# Nanobody design against a Pontimonas VapC-like toxin

The target is a VapC-like toxin from Pontimonas.

Target sequence: MRIVVEASVVVEAWINDSPLASQCRDILSSSECCVPDLVFSEVGHVFRTQERLRGVDLTHQFESFTSSPWSEYHVSEYASIAWPLRHDITFYDACYVGLALALEIPLVTLDRKLAGVATRYCEIVIPGE

Starting nanobody, numbered sequentially along the chain: QVKLEESGGGLVQAGGSLRLSCAASGSTSGLDDMGWFRQAPGKEREFVADIIFALGYKYYADSVKGRFTIYRDNYKNTVYLQMNSLKPEDTAVYYCNAHDESTNTDYWGQGTQVTVSS

Folding the sequences together gives this model.
């Protein structure tokens, strides 16, 4: 199964130890995971903030995340599909939804606000639901 | 240079709701994220929730997931914590935190008391 993975799912899978995190890891391990390249910057920023707030070192988690077999896409490759969405959702979100539209595959996210709006455009999977 | 002003605390019965507000003023252009910590008597300050401004990422402590919601008023540098299904163990002083990336500086509010009675 091929899926587009939104950054919230990566963050949950890599830095939390919960039933939800396990469900996220199960989905990711059983799928070909497609991502816009911006996911690395987004997850890196979140991990850095979490290091500060939690007082922990997430170096190993970040190295593990970046070493995983992602199918990476540049936004310029599907921009004509993402750009029309810019007034319905943030453009950062449009990079994920646009990729799911371009590849005709589901978007996996934990962001319920995004999920609620994005169902108009692509199949949505919310882990734990 | 950043001031954080919390409001919305108070006394509420178990099962009830409160909404906390934190308004940031001053030199706020470098703020990266805002969030909430809490400290109960005799315990260490613990993380509750955070929102990262640039990406809208929301992050919650396990103890509050599904009950608390953090959100931001984008043009007022104000962050809210909606607290639903409150329990006595949520009783604490709630502190707003903001991080300024440009100076690598944390700012803290003075705290607002939340008391949940049985």
């Amino acid at each position: 199964m091929r899926i587009v993975v939104e950054a919230s799912v990566v963050v949950e899978a890599w830095i939390n130890d919960s039933p939800l995190a396990s469900q996220c890891r199960d989905i990711l391990s059983s799928s070909e995971c497609c991502v816009p390249d911006l996911v690395f910057s987004e997850v890196g920023h979140v991990f850095r903030t979490q290091e500060r707030l939690r007082g922990v070192d997430l170096t190993h988690q970040f190295e593990s995340f970046t070493s995983s077999p992602w199918s990476e896409y540049h936004v310029s490759e599907y921009a004509s599909i993402a750009w029309p969405l810019r007034h319905d959702i943030t453009f950062y979100d449009a990079c994920y939804v646009g990729l799911a539209l371009a590849l005709e595959i589901p978007l996996v996210t934990l962001d319920r606000k995004l999920a609620g709006v994005a169902t108009r455009y692509c199949e949505i999977v919310i882990p734990g639901e | 240079q950043v001031k954080l002003e919390e409001s919305g605390g108070g006394l509420v019965q178990a099962g009830g709701s409160l909404r906390l507000s934190c308004a940031a003023s001053g030199s706020t252009s470098g703020l990266d994220d805002m969030g909430w910590f809490r400290q109960a008597p005799g315990k260490e300050r613990e993380f509750v929730a955070d929102i990262i401004f640039a990406l809208g990422y929301k992050y919650y402590a396990d103890s509050v997931k599904g009950r608390f919601t953090i959100y931001r008023d984008n043009y007022k540098n104000t962050v809210y914590l909606q607290m639903n299904s409150l329990k006595p163990e949520d009783t604490a002083v709630y502190y707003c935190n903001a991080h300024d990336e440009s100076t690598n500086t944390d700012y803290w509010g003075q705290g607002t008391q939340v008391t949940v009675s049985s």

All structures and binding outcomes here are computational predictions, not measurements.

## 1. Asp50 to Ser, Ile52 to Leu, Tyr59 to His

In the nanobody's CDR2, Asp50 rests against target Leu53, and Ile52 against target His45, Val46 and Thr49. Tyr59 contacts target Ile15 and Gln50 and hydrogen-bonds to Asn16 and Arg54. The variant comes out behind in the prediction, so the starting design remains the template. With no reliable pose to inspect, the loss cannot be assigned to one change.

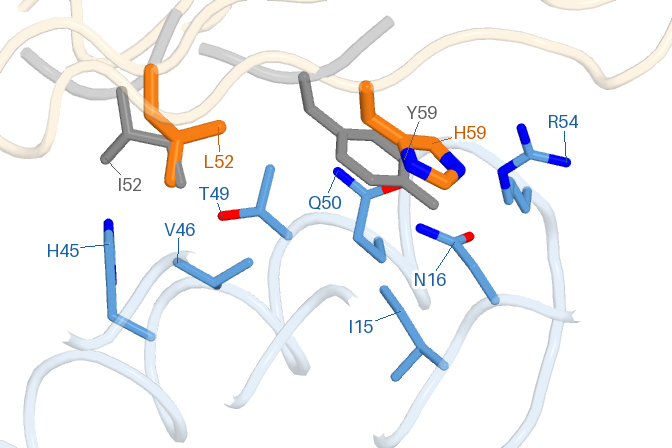
Tyr59 to His and Ile52 to Leu near target Asn16, Val46 and Gln50, with old side chains gray, new ones orange and target residues blue. Here and below, any dashes link polar atoms that lie close in one sampled model; a bond that most other predictions lack is treated as absent in the text.

## 2. Glu101 to Asp

Glu101, in CDR3, forms a salt bridge with target Arg48. Shortening it is predicted to be neutral, and the template keeps Glu. Asp makes the same bridge, suggesting that charge matters more here than reach.

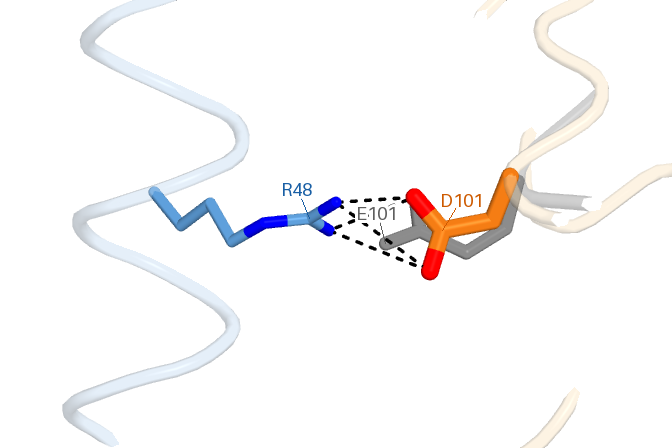
Glu101 to Asp beside target Arg48.

## 3. Asp50 to Pro, Leu55 to Glu

Binder Asp50 touches target Leu53, while Leu55 in CDR2 lies against target Glu42 and Tyr92. The pair is predicted to be deleterious and is dropped. The pose is uncertain, but proline could distort the strand, and Glu55 could be repelled by target Glu42.

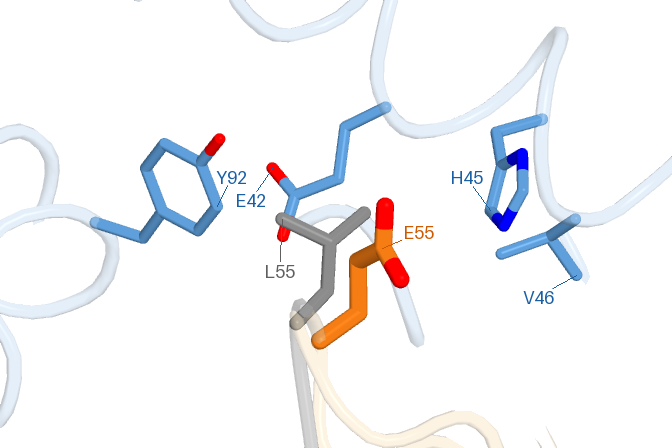
Leu55 to Glu with target Glu42, His45, Val46 and Tyr92.

## 4. Tyr57 to Arg

The ring of Tyr57, in CDR2, sits against target Ser8 and Val46. Arg comes out behind the template in the prediction and is not kept. No dependable pose emerges; a flexible, charged chain is probably a poor substitute for a ring on this partly nonpolar patch.

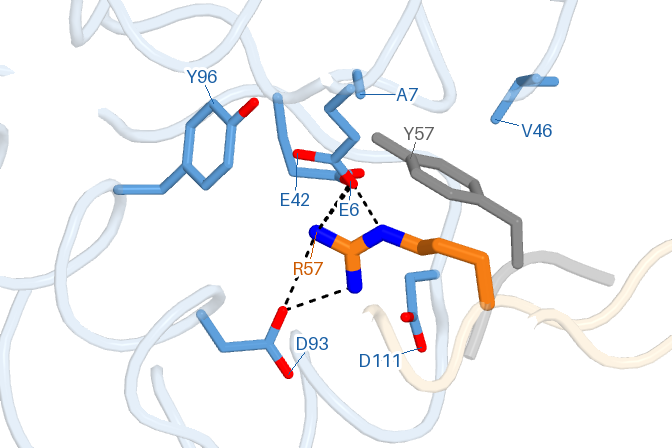
Tyr57 to Arg with target Glu6, Ala7, Glu42 and Val46.

## 5. Asp32 to Gly, Asp33 to Leu

In CDR1, Asp32 hydrogen-bonds to target His45 and Asp33 pairs with target Arg52. The prediction puts this variant behind, and both aspartates stay. Its placement is unresolved, though neither new side chain could supply the original polar interaction.

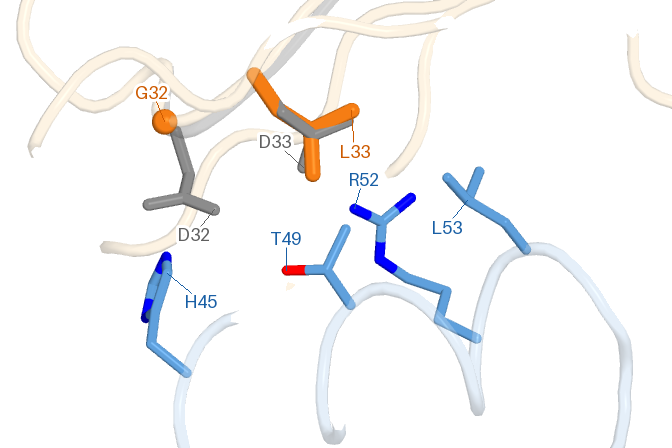
Asp33 to Leu and Asp32 to Gly, laid onto the earlier design's pose, with target His45 and Arg52.

## 6. Asp50 to Gly, Asn97 to Asp

Binder Asp50 meets target Leu53, and Asn97, at the base of CDR3, only grazes target Arg52 and Leu53. These changes are predicted to be deleterious, leaving the template as it is. The complex is too uncertain to read, but Gly may give up packing, and Asp97 may place a charge where it is poorly solvated.

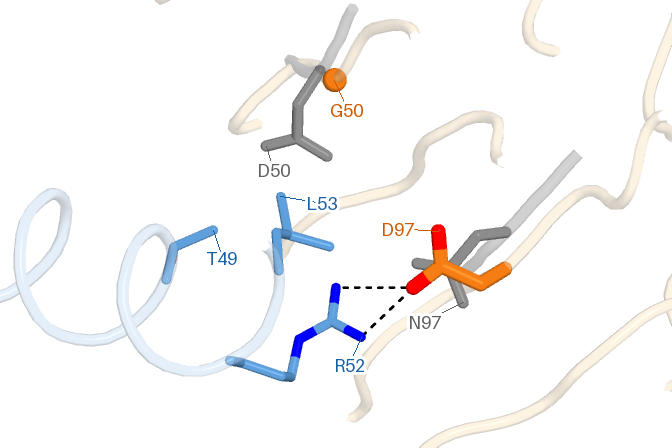
Asn97 to Asp and Asp50 to Gly near target Thr49, Arg52 and Leu53.

## 7. Asp50 to Glu, His99 to Asp, Asp106 to Lys

Binder Asp50 borders target Leu53. In CDR3, His99 lies against target Arg52 and hydrogen-bonds to it, while Asp106 forms a salt bridge with it. The variant falls behind in the prediction and is set aside. There is no trustworthy pose. Swapping the arginine's acidic partner for Lys is a plausible cause, though the other changes may contribute.

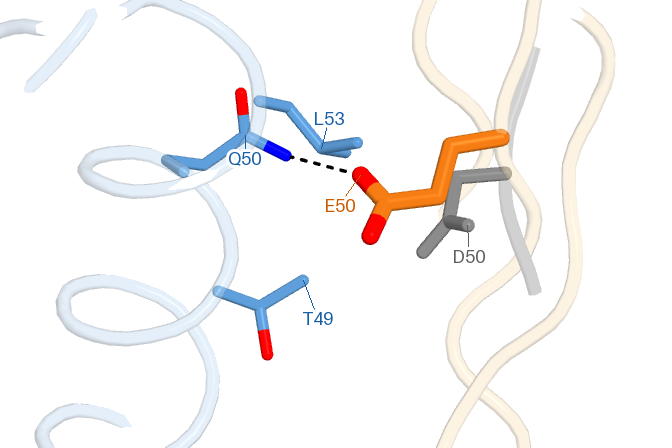
Asp50 to Glu with target Thr49, Gln50 and Leu53.

## 8. Asp32 to His, Tyr57 to Met

Binder Asp32 provides the hydrogen bond to target His45, and Tyr57 covers target Ser8 and Val46. Predicted to be deleterious, the combination is not adopted. Without a settled pose, either the lost carboxylate or the lost ring could be responsible.

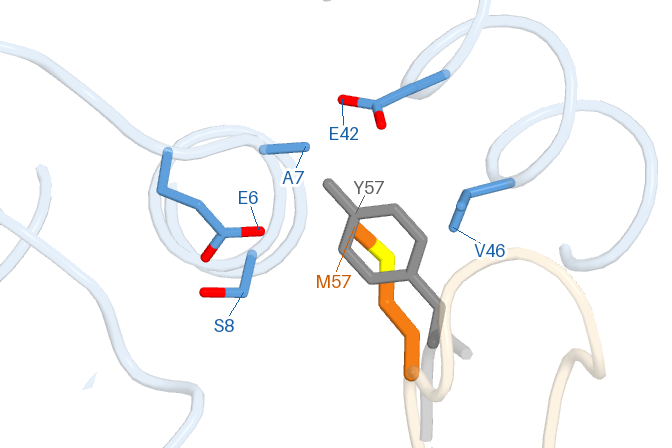
Tyr57 to Met with target Ala7, Ser8, Glu42 and Val46.

## 9. Asp32 to Arg, Tyr57 to Phe, Asn97 to Asp

Binder Asp32 bonds to target His45, Tyr57 contacts target Ser8 and Val46, and Asn97 brushes target Arg52 and Leu53. The variant comes out behind in the prediction, and the template stands. Its pose is unreliable. Phe preserves the ring, so the altered charges at 32 and 97 are the likelier suspects.

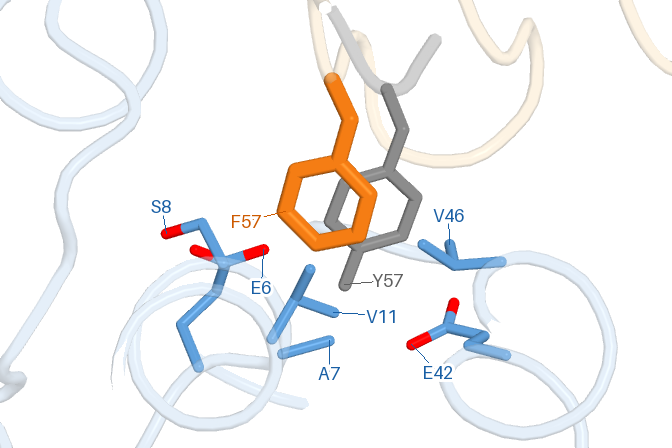
Tyr57 to Phe with target Ser8, Val11 and Val46.

## 10. Asn97 to Asp, Glu101 to Trp

Binder Asn97 lies at the edge of target Arg52 and Leu53, and Glu101 pairs with target Arg48. This variant is also predicted to be deleterious and is discarded. It has no well-defined pose. Trp cannot make the salt bridge, but Asp97 recurs from variants 6 and 9, so either could be the problem.

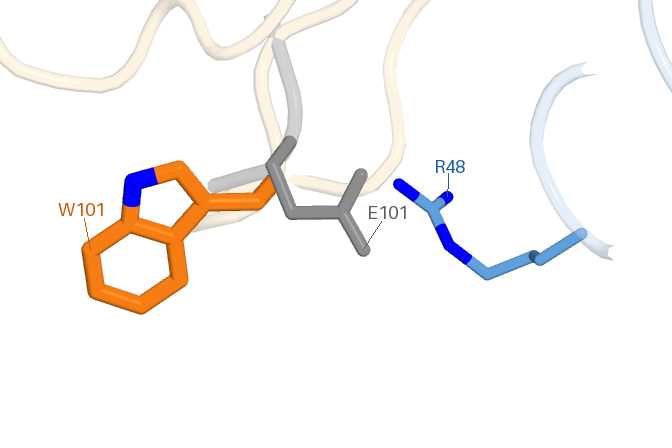
Glu101 to Trp beside target Arg48.

## 11. Tyr57 to Phe, Asn97 to Gln

Binder Tyr57 rests on target Ser8 and Val46, while Asn97 makes only glancing contact with target Arg52 and Leu53. The variant comes out ahead in the prediction and becomes the template. Phe57 keeps the ring's contacts and adds target Val11; Gln97 remains marginal. Losing the hydroxyl may let the ring settle between the valines. Neither change is tested alone, however, and Phe57 did not rescue variant 9.

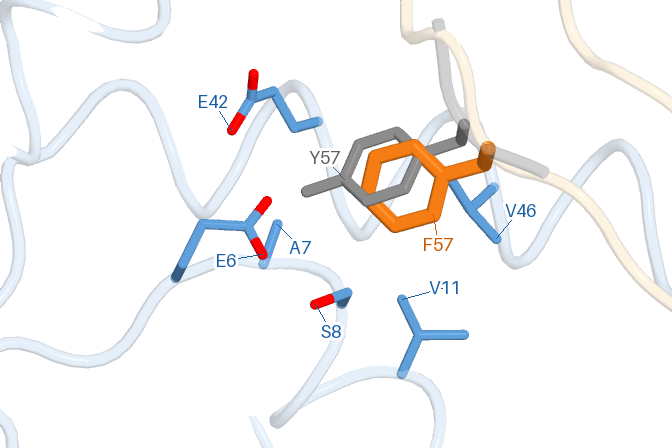
Tyr57 to Phe with target Ala7, Ser8, Val11 and Val46.

## 12. Leu55 to Tyr, Glu101 to Asp

In the new template, binder Leu55 touches target Glu42 and His45, and Glu101 still pairs with target Arg48. The changes are predicted to be neutral, and neither is carried forward. Tyr55 extends to target Tyr92 and Asp101 preserves the bridge, but the added contact brings no clear predicted gain in this setting.

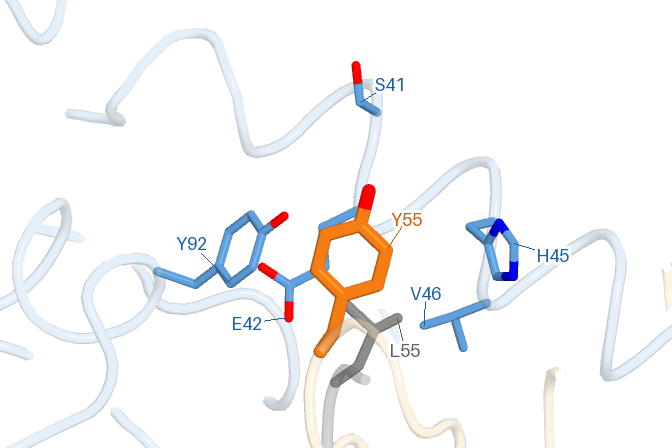
Leu55 to Tyr with target Glu42, His45 and Tyr92.

## 13. Ala54 to Ile

Ala54, in CDR2, has no persistent contact with the target. Ile is predicted to be deleterious, so the template keeps Ala. The larger side chain does reach target Tyr92, and the contacts leave the loss unexplained.

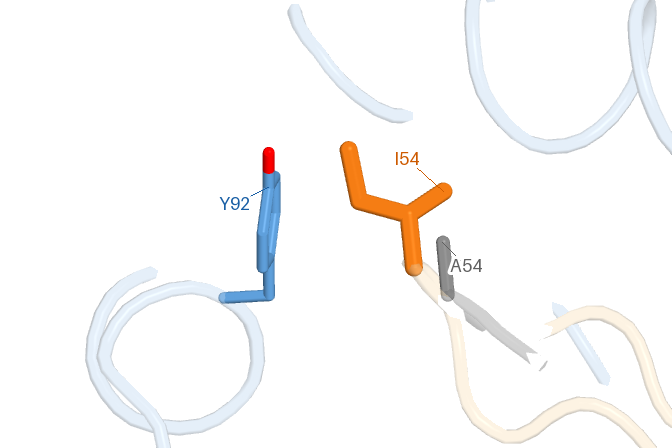
Ala54 to Ile beside target Tyr92.

## 14. Ile52 to Lys, Leu55 to Ile, Glu101 to Asp

Binder Ile52 sits on target Val46 and Thr49, Leu55 on target Glu42 and His45, and Glu101 bridges to target Arg48. The variant comes out far behind in the prediction and is dropped. No credible pose remains. Asp101 was tolerated before, which points to CDR2, most plausibly to the charged Lys on a largely nonpolar helix surface.

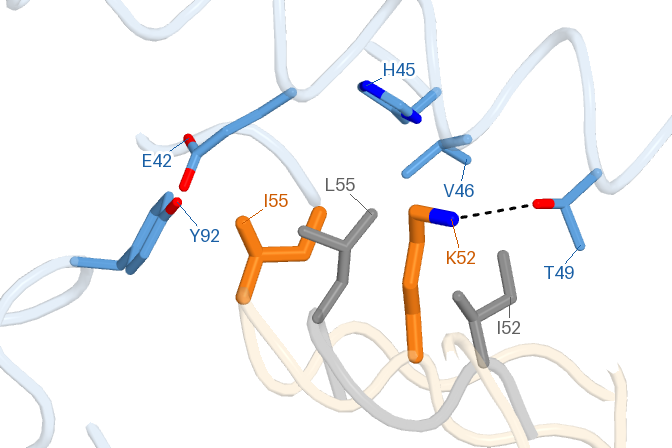
Ile52 to Lys and Leu55 to Ile with target Glu42, His45, Val46 and Thr49.

## 15. Asp33 to Leu, Leu55 to Ala

Binder Asp33 forms a salt bridge with target Arg52, and Leu55 contacts target Glu42 and His45. The pair is predicted to be strongly deleterious, and the template is unchanged. The pose is uncertain, but removing both a charge pair and a packing side chain probably weakens separate parts of the interface.

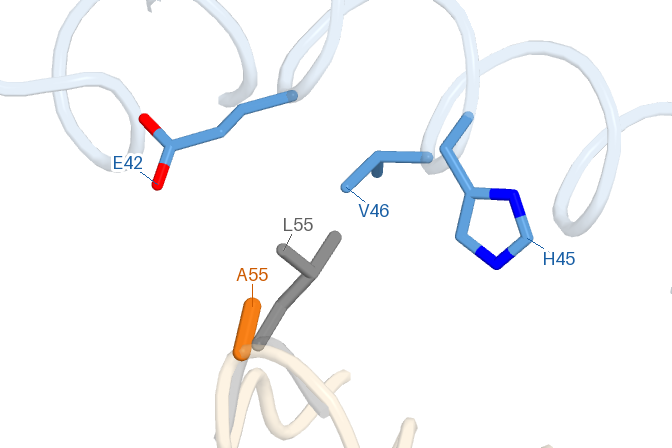
Leu55 to Ala, laid onto the earlier design's pose, with target Glu42, His45 and Val46.

## 16. Ala54 to Ile, Lys58 to Ile, Tyr59 to Ser

Neither Ala54 nor Lys58 in CDR2 touches the target consistently, and Tyr59 now leans on target Gln50. Together the changes are predicted to be beneficial, and all enter the template. Ser59 hydrogen-bonds to target Gln50, Ile54 just reaches target Tyr92, and Ile58 makes no lasting contact. Binder Gln97 also gains a hydrogen bond to target Arg52. Since Ile54 alone was unfavorable, the gain presumably depends on 58 or 59, perhaps because the smaller Ser lets the binder reseat.

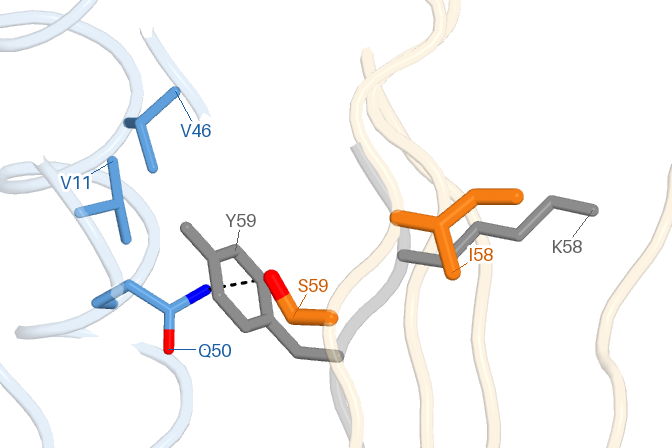
Tyr59 to Ser and Lys58 to Ile with target Val11, Val46 and Gln50.

## 17. Leu55 to Tyr

Binder Leu55 still lies against target Glu42 and His45. Tyr comes out ahead in the prediction and is kept. It retains those contacts and adds target Tyr92, while binder Ile54 now packs against Tyr92 too and Phe57 reaches target Ala7. Tyr55 gave no clear gain in variant 12, so its value probably depends on the remodelled CDR2, although that variant also carried Asp101.

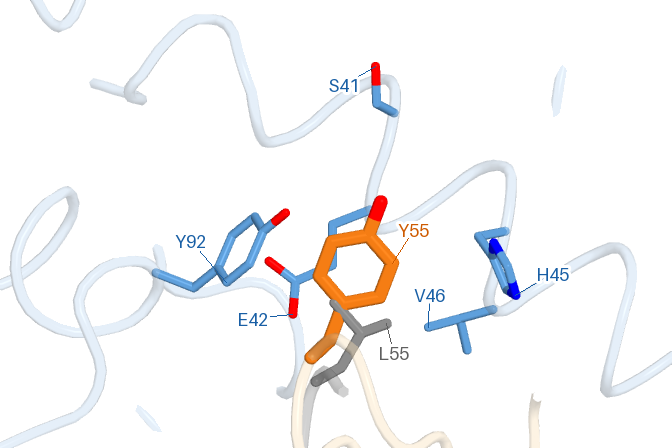
Leu55 to Tyr with target Ser41, Glu42, His45 and Tyr92.

## The final design and what the target favors

Variant 17 is the best design, far ahead of the start in the prediction and with a confidently modelled interface. It carries Ile54, Tyr55, Phe57, Ile58, Ser59 and Gln97.

Final sequence: QVKLEESGGGLVQAGGSLRLSCAASGSTSGLDDMGWFRQAPGKEREFVADIIFIYGFISYADSVKGRFTIYRDNYKNTVYLQMNSLKPEDTAVYYCQAHDESTNTDYWGQGTQVTVSS

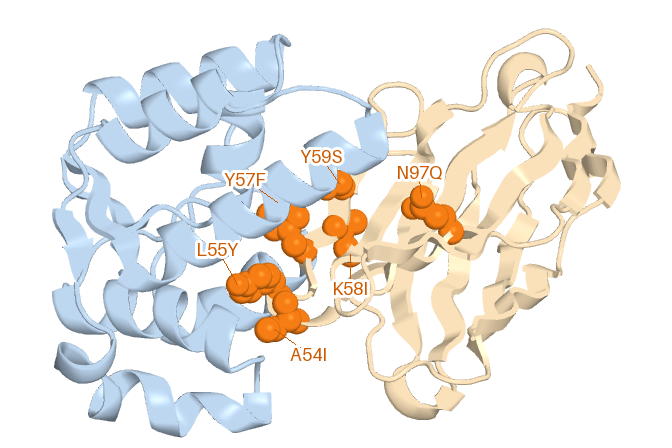
The final complex, target pale blue and binder pale orange, with side chains that differ from the start as orange spheres.

The predictions favor nonpolar and aromatic CDR2 side chains against the target's helices. Binder Ile52 covers target His45, Val46 and Thr49, and Phe57 covers target Ala7, Ser8, Val11 and Val46. Binder Tyr55 and Ile54 meet target Tyr92, but appear useful only in the context of Ile58 and Ser59, the small polar partner of target Gln50. Binder Phe37, Phe47 and Asp50 surround target Leu53.

Around this core, the predictions favor complementary polar groups. Target Arg52 pairs with binder Asp33 and Asp106, supported by Gln97 and His99. Target Arg48 takes either Glu or Asp at binder position 101, and target His45 bonds to binder Asp32. From the framework, Lys65 pairs with target Glu12 and the Tyr60 backbone bonds to target Arg54.

The predictions disfavor Arg at binder position 57. Variants that put a charge at 52 or 55, introduce Asp97, replace Asp50 or remove the acidic partners of target His45, Arg48 or Arg52 also fall behind, although those changes were only tested in combination.